Q: The target is a THUMP domain-containing protein from unclassified Myxococcales.

Target sequence: MTEAEWNVVVTAYPGAYAEAKRLLSRYGKVGRTEYFNVLVLTVPDVNDLLGQLEELTREDMTLLNAASRIIPAQRSFDFQSPQEFEEKACLALDEMINRLEGCSFHVRMHRRGFKGRMSSPEEERFLDRHILSRLEERGSSGSVTFDDPDVIVTVETVGQRAGLGCWSREERERYPFLNLD

Starting minibinder sequence: DDDEDDEGGSDEAVIRRKAKQNRLLLRVKTRYAREAGDARKAREYEEVLRTVEDDAEFNRRYEEIMQ

The two are predicted to dock like this:
Amino acid sequence: MTEAEWNVVVTAYPGAYAEAKRLLSRYGKVGRTEYFNVLVLTVPDVNDLLGQLEELTREDMTLLNAASRIIPAQRSFDFQSPQEFEEKACLALDEMINRLEGCSFHVRMHRRGFKGRMSSPEEERFLDRHILSRLEERGSSGSVTFDDPDVIVTVETVGQRAGLGCWSREERERYPFLNLD
Amino acid sequence: DDDEDDEGGSDEAVIRRKAKQNRLLLRVKTRYAREAGDARKAREYEEVLRTVEDDAEFNRRYEEIMQ
């Protein structure tokens, strides 16, 4: 149930994989991946994890010295092709679209797997356009910007699984382990 | 080829990676100082973040702060 159902992607600093694994194992089940310094984590509730990691970071800087990014998924899914990825990602974004109403945003993708079949910049543009279309349908304003966006939409893939999240400016400040700024 | 951090093996790459990490750490310390009401420390840290653009110099300044 671990690697196939992960809901957190972690990138460790070089030489810090074991430490990152040690620190995060108390919160859930850690899974190894075939990608350099990338591990995955399965937790019962990503919102609880956010609070737990914030508390840990306030105690000392050990977590931030071990992990360069810890990105929980607010929505996650498996996929077998770029076309299936796109379809499911759009559905996940539709479920979260209210987080983007009236906001500047951009999609930021970290792709692992599907080399030569998927391109992060192309998928980012595709998803940005999808979000704009949905906001327009709802009569809402929104814009894509790379400079100081209100919301960053994360897309993390590891092999044939994706995790997506929306992170406000406040959340990015509160949760420095996201390391999105 | 995957979308991970650029971690070349050169001395410059190592310095750059460490500076990126230290800038994150100092941003966090700045926020905690502000929340604790230590406005002077928060302003000191903000000045370093804003003005020290050289990665090697930032790493040196960060180590001085942590002493």

A: All structures and binding outcomes here are computed predictions, not assay results.

Q: The binder's Gln21 rests against the target's Tyr13 and hydrogen-bonds to its Asn65. Does Gln21Met weaken the interaction?

A: Yes, the predicted interaction weakens greatly, so the starting design stays the reference. No reliable binding arrangement emerges, perhaps because methionine cannot donate a side-chain hydrogen bond.

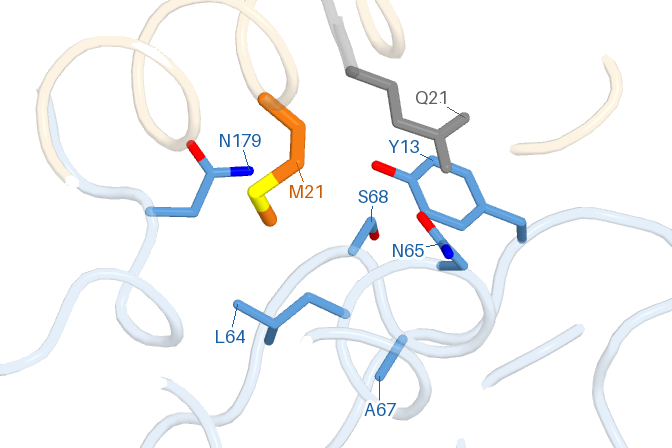
Gln21Met, with the old side chain gray, the new one orange, and target residues including Tyr13 and Asn65 blue. Only one of the repeated predictions is pictured each time, with dashes for its possible hydrogen bonds; a bond that most other predictions lack is treated as absent in the text.

Q: The binder's Glu7 has no lasting contact, and Leu24 touches the target's Asn179. Should I expect Glu7Tyr+Leu24His to boost binding?

A: Yes, a boost is predicted, and this mutant becomes the reference. Tyr7 lies against the target's Pro14 and Phe36, while His24 keeps Asn179 and adds packing and a hydrogen bond to the target's Pro176 backbone. Either substitution might outweigh the contacts lost by the binder's Glu4 and Arg17.

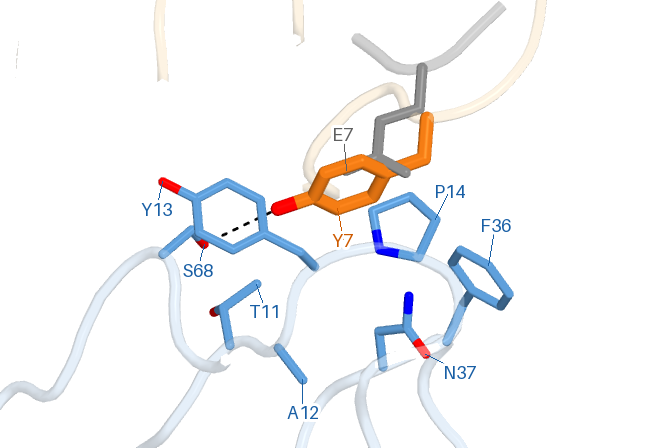
Glu7Tyr near target residues Tyr13, Pro14 and Phe36.

Q: The binder's Asp1 only grazes the target's Arg111 and Lys115. Does Asp1Pro retain less affinity than the reference?

A: Yes, it is predicted to retain far less. Pro1 finds no steady partner, and the binder's Lys29 leaves the target's Met61. Removing negative charge near a basic patch may contribute.

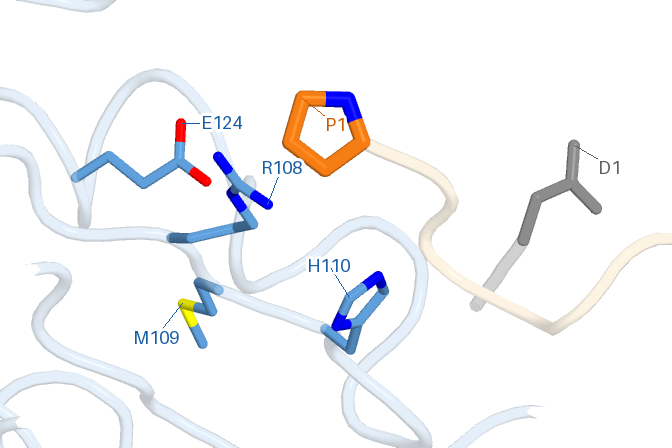
Asp1Pro near the target's Met109 and His110, with the old binder overlaid on the new pose.

Q: The binder's Asp2 forms a salt bridge with the target's Arg111 and contacts its Arg112 and Gly113. Binder Val28 nestles among target Met61, Leu64 and Pro176. Does Asp2Thr+Val28Ile weaken the interaction?

A: Yes, the modelled interaction is much weaker. Thr2 trades the salt bridge for a backbone hydrogen bond, and Ile28 keeps the same neighbours, but the binder shifts and its His24 loses Pro176. Lost charge or added bulk could be responsible.

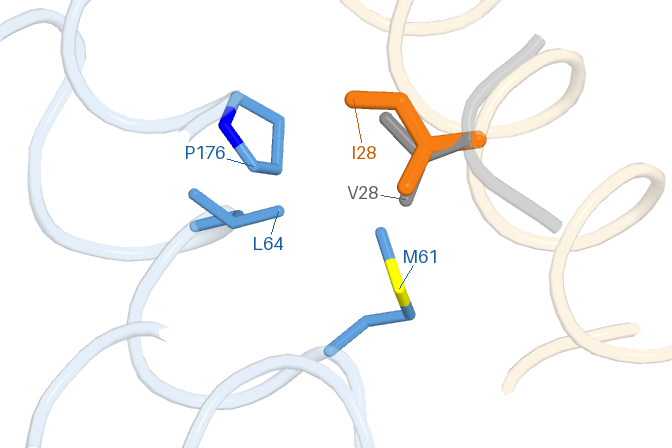
Val28Ile among the target's Met61, Leu64 and Pro176.

Q: Tyr7, in the binder's opening loop, touches the target's Pro14 and Phe36. Should I expect Tyr7Met to boost binding?

A: No, expect essentially no change, so Tyr7 stays. Met7 keeps only Pro14, suggesting that the Phe36 contact is dispensable.

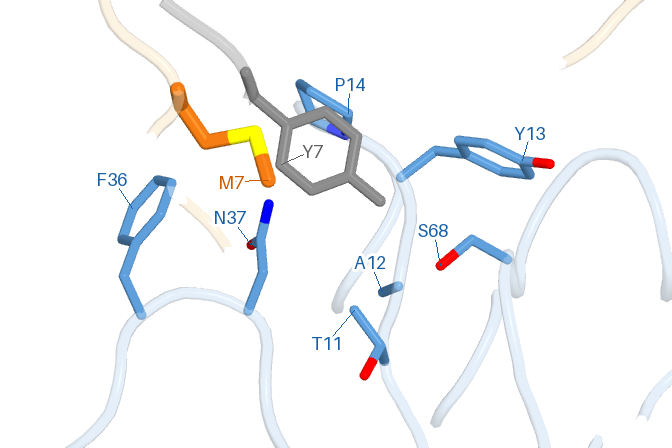
Tyr7Met beside the target's Pro14 and Phe36.

Q: Tyr32, on the binder's first helix, hydrogen-bonds to the target's Thr57 and leans on it, Arg58 and Met61. Does Tyr32Arg retain less affinity?

A: Yes, its computed affinity is lower. The binder sits differently, with Arg32 just brushing the target's Glu173. A positive charge probably fits poorly beside Arg58.

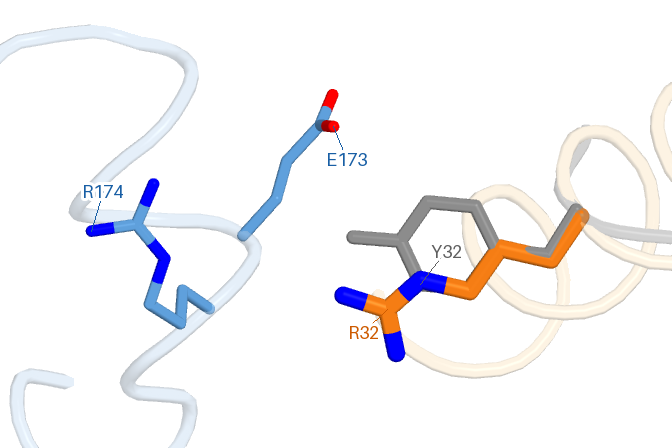
Tyr32Arg near the target's Glu173 and Arg174, with the old binder overlaid on the new pose.

Q: Does Tyr7Phe, at the binder's contact with target Pro14 and Phe36, weaken the interaction?

A: No, the predicted interaction is essentially unaffected, and the reference stands. Phe7 keeps both contacts, so the hydroxyl appears unnecessary.

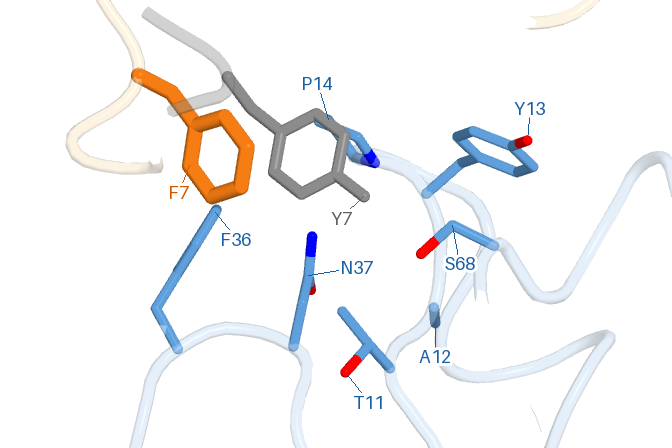
Tyr7Phe beside the target's Pro14 and Phe36.

Q: Should I expect a boost from Tyr7Leu, which replaces the ring touching those same two residues?

A: No, expect about the same binding, and Tyr7 again stays. Leu7 touches only the target's Pro14, so aromaticity seems optional here.

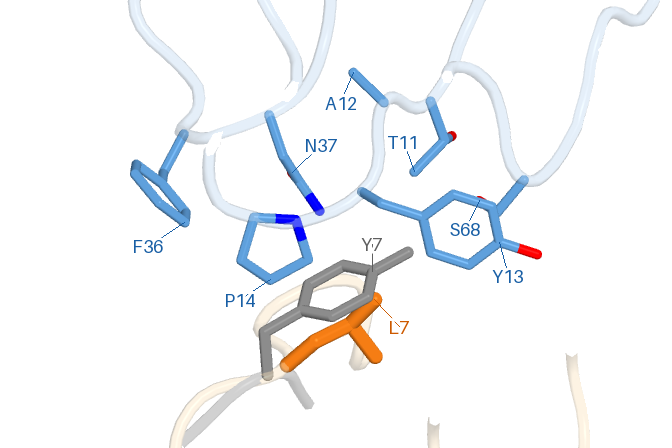
Tyr7Leu beside the target's Pro14 and Phe36.

Q: Tyr32Asn replaces the binder's ring lying against target Thr57, Arg58 and Met61. Does this mutant retain less affinity?

A: Yes, far less is predicted, and the binder cannot be placed with confidence. Asparagine is probably too small and polar to replace the ring's packing.

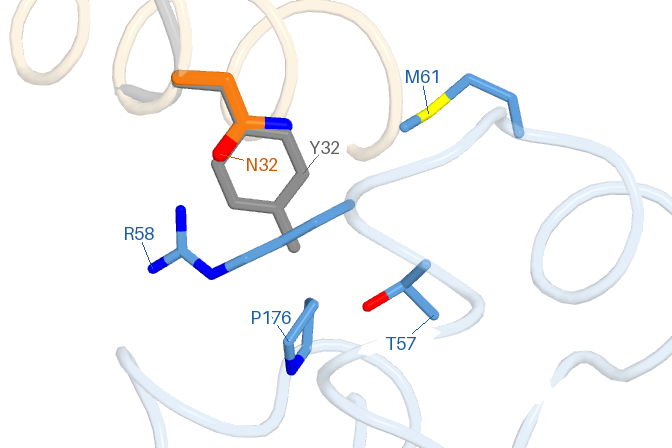
Tyr32Asn overlaid on the earlier pose, near the target's Thr57, Arg58 and Met61.

Q: The binder's Val28 meets the target's Met61, Leu64 and Pro176. Does Val28Trp weaken the interaction?

A: Yes, the predicted weakening is severe, with no dependable bound structure. The patch is hydrophobic, but likely too tight for tryptophan.

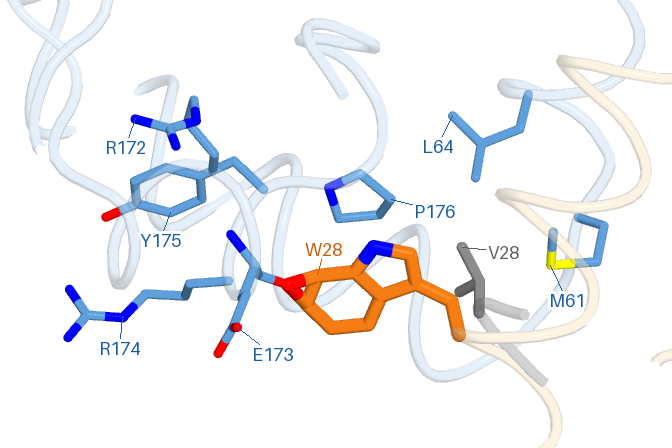
Val28Trp near the target's Met61, Leu64 and Pro176.

Q: The binder's Asp1 skims the target's Arg111 and Lys115, while Glu63, on the binder's third helix, has no regular contact. Should I expect Asp1Glu+Glu63Lys to boost binding?

A: No, expect a decline. Glu1 skims the same residues and Lys63 remains unengaged, so the contacts do not explain it.

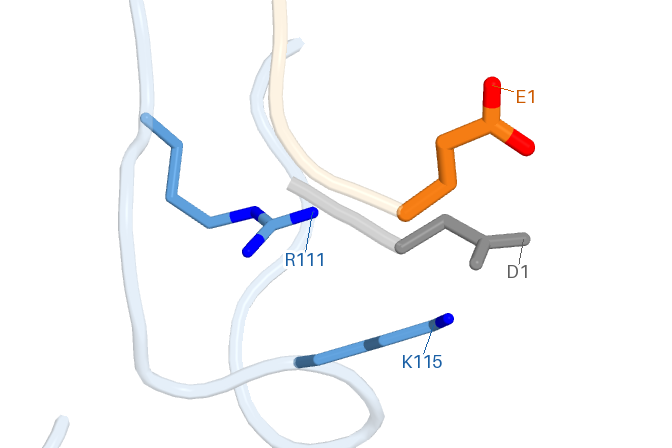
Asp1Glu beside the target's Arg111 and Lys115.

Q: Does Asp1Tyr, at that same light contact, retain less affinity than the reference?

A: Yes, its modelled affinity is far lower. The binder shifts, and Tyr1 touches the target's His110 while its backbone hydrogen-bonds to target Met109, Arg111 and Ser120. These gains do not explain the drop, though the lost charge may matter.

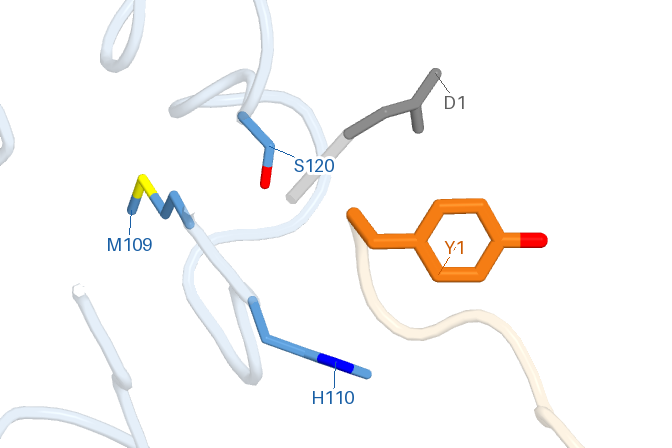
Asp1Tyr near the target's Met109, His110 and Ser120, with the old binder overlaid on the new pose.

Q: In the reference, the binder's Gln21 touches just the target's Tyr13. Does Gln21Lys weaken the interaction?

A: No, the predicted interaction tightens, making this the new reference. Lys21 keeps Tyr13, lies along the target's Asn65 and hydrogen-bonds to its backbone. A long chain ending in a donor seems to supply what methionine cannot.

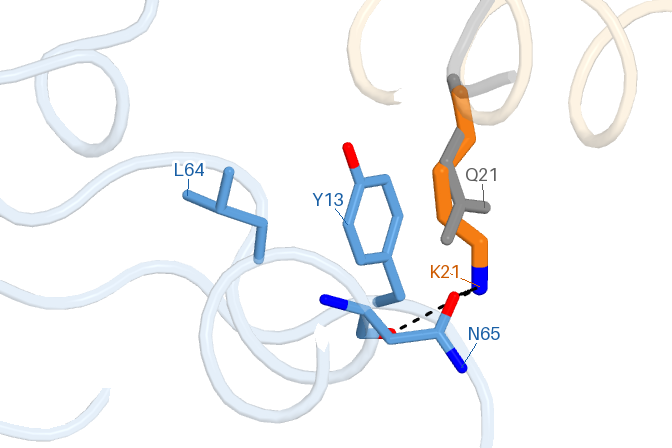
Gln21Lys beside the target's Tyr13, Leu64 and Asn65.

Q: The binder's Glu4 hardly reaches the target's Tyr35. Should I expect Glu4Asp to boost binding?

A: No, expect no real change, so Glu4 stays. Asp4 forms a salt bridge with the target's Arg112, which may add little in an already acidic loop.

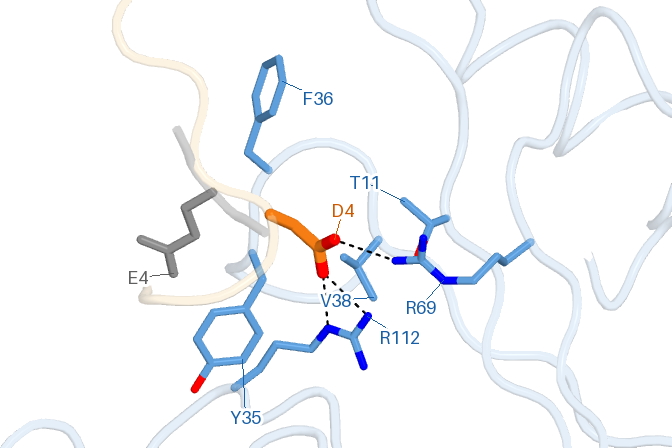
Glu4Asp near the target's Tyr35, Arg69 and Arg112.

Q: The binder's Leu25 and Val28 both cover the target's Met61 and Leu64, with Val28 also on its Pro176. Does Leu25Tyr+Val28Glu retain less affinity?

A: Yes, much less is predicted, and no convincing placement emerges. Crowding by tyrosine, burial of glutamate's charge, or both could be at fault.

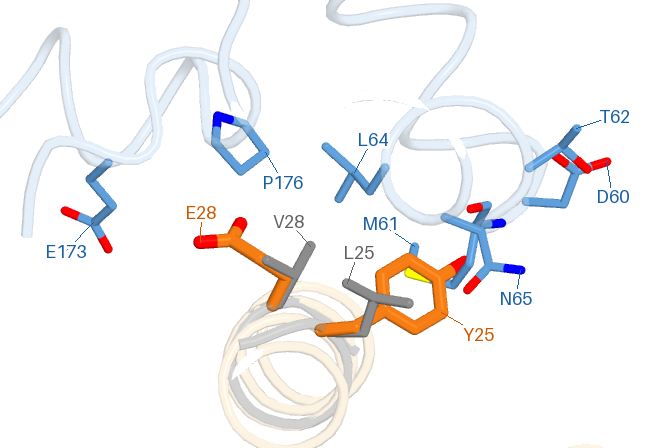
Leu25Tyr+Val28Glu overlaid on the earlier pose, near the target's Met61, Leu64 and Pro176.

Q: The binder's loop residue Asp5 has no consistent partner. Does Asp5Val weaken the interaction?

A: No, the computed interaction is about the same, and Asp5 stays. Val5 also lacks a partner, and the binder's Asp2 loses its salt bridge to the target's Arg111 at no apparent cost.

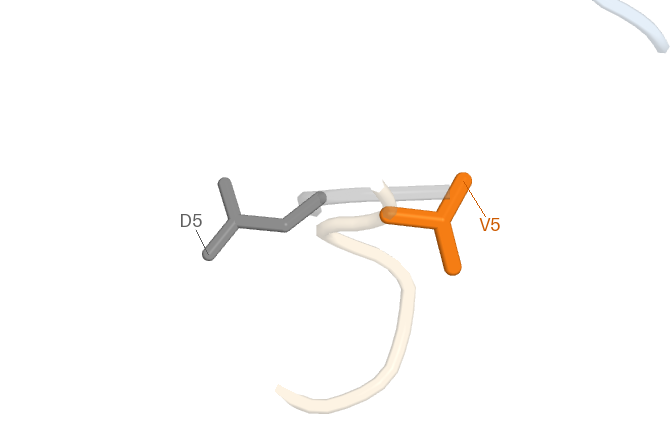
Asp5Val, with no target residue near enough to draw.

Q: Lys29, on the binder's first helix, touches the target's Met61. Should I expect Lys29Tyr to boost binding?

A: Yes, a boost is predicted, and the substitution is kept. Tyr29 covers the target's Met61 and Leu64 and hydrogen-bonds to the backbone of its Thr57 and Asp60. That combination probably outweighs losses elsewhere, including binder Tyr32's hydrogen bond to Thr57.

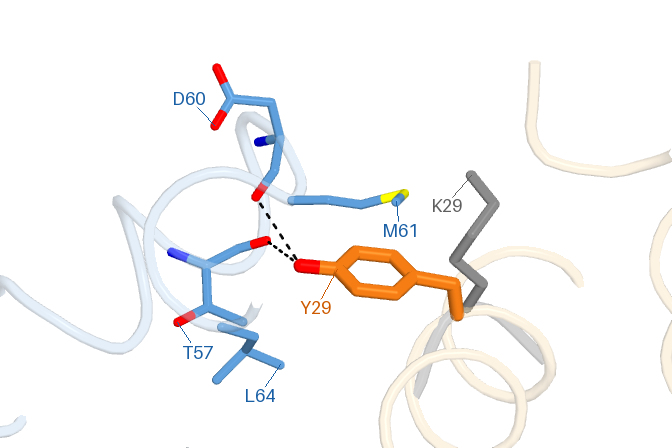
Lys29Tyr beside the target's Thr57, Asp60, Met61 and Leu64.

Q: Which design is best overall?

A: Glu7Tyr+Gln21Lys+Leu24His+Lys29Tyr, which is predicted to bind far better than the start, with a confidently modelled interface.

Final sequence: DDDEDDYGGSDEAVIRRKAKKNRHLLRVYTRYAREAGDARKAREYEEVLRTVEDDAEFNRRYEEIMQ

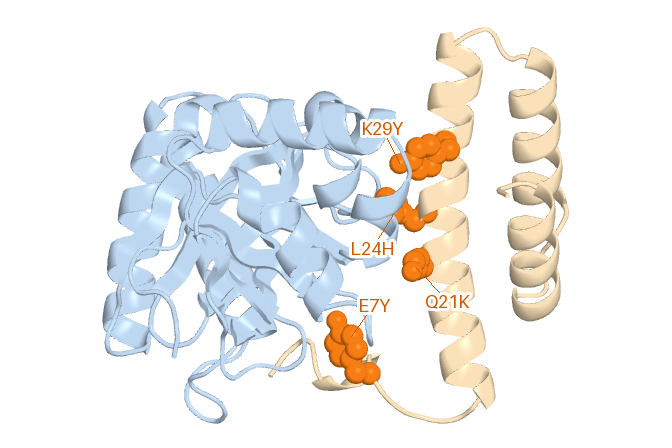
The final complex, with the target pale blue, the binder pale orange and the substituted side chains as orange spheres.

Q: What does this target want from a binder?

A: The predictions favor a helix covering the target's Met61, Leu64 and Pro176, with modest hydrophobic side chains at binder positions 25 and 28 and tyrosines at 29 and 32. Alongside, they favor residues that both pack and hydrogen-bond to the target's backbone: Lys21, and possibly His24, whose effect is never isolated.

They also favor an acidic tip, with the binder's Asp1, Asp2 and Asp3 engaging the target's Arg69, Arg111 and Arg112 in the final model. Binder position 7 accepts several hydrophobic side chains. The predictions argue against replacing Asp1 or Tyr32, against methionine at 21, and against great bulk, and possibly charge, at 28.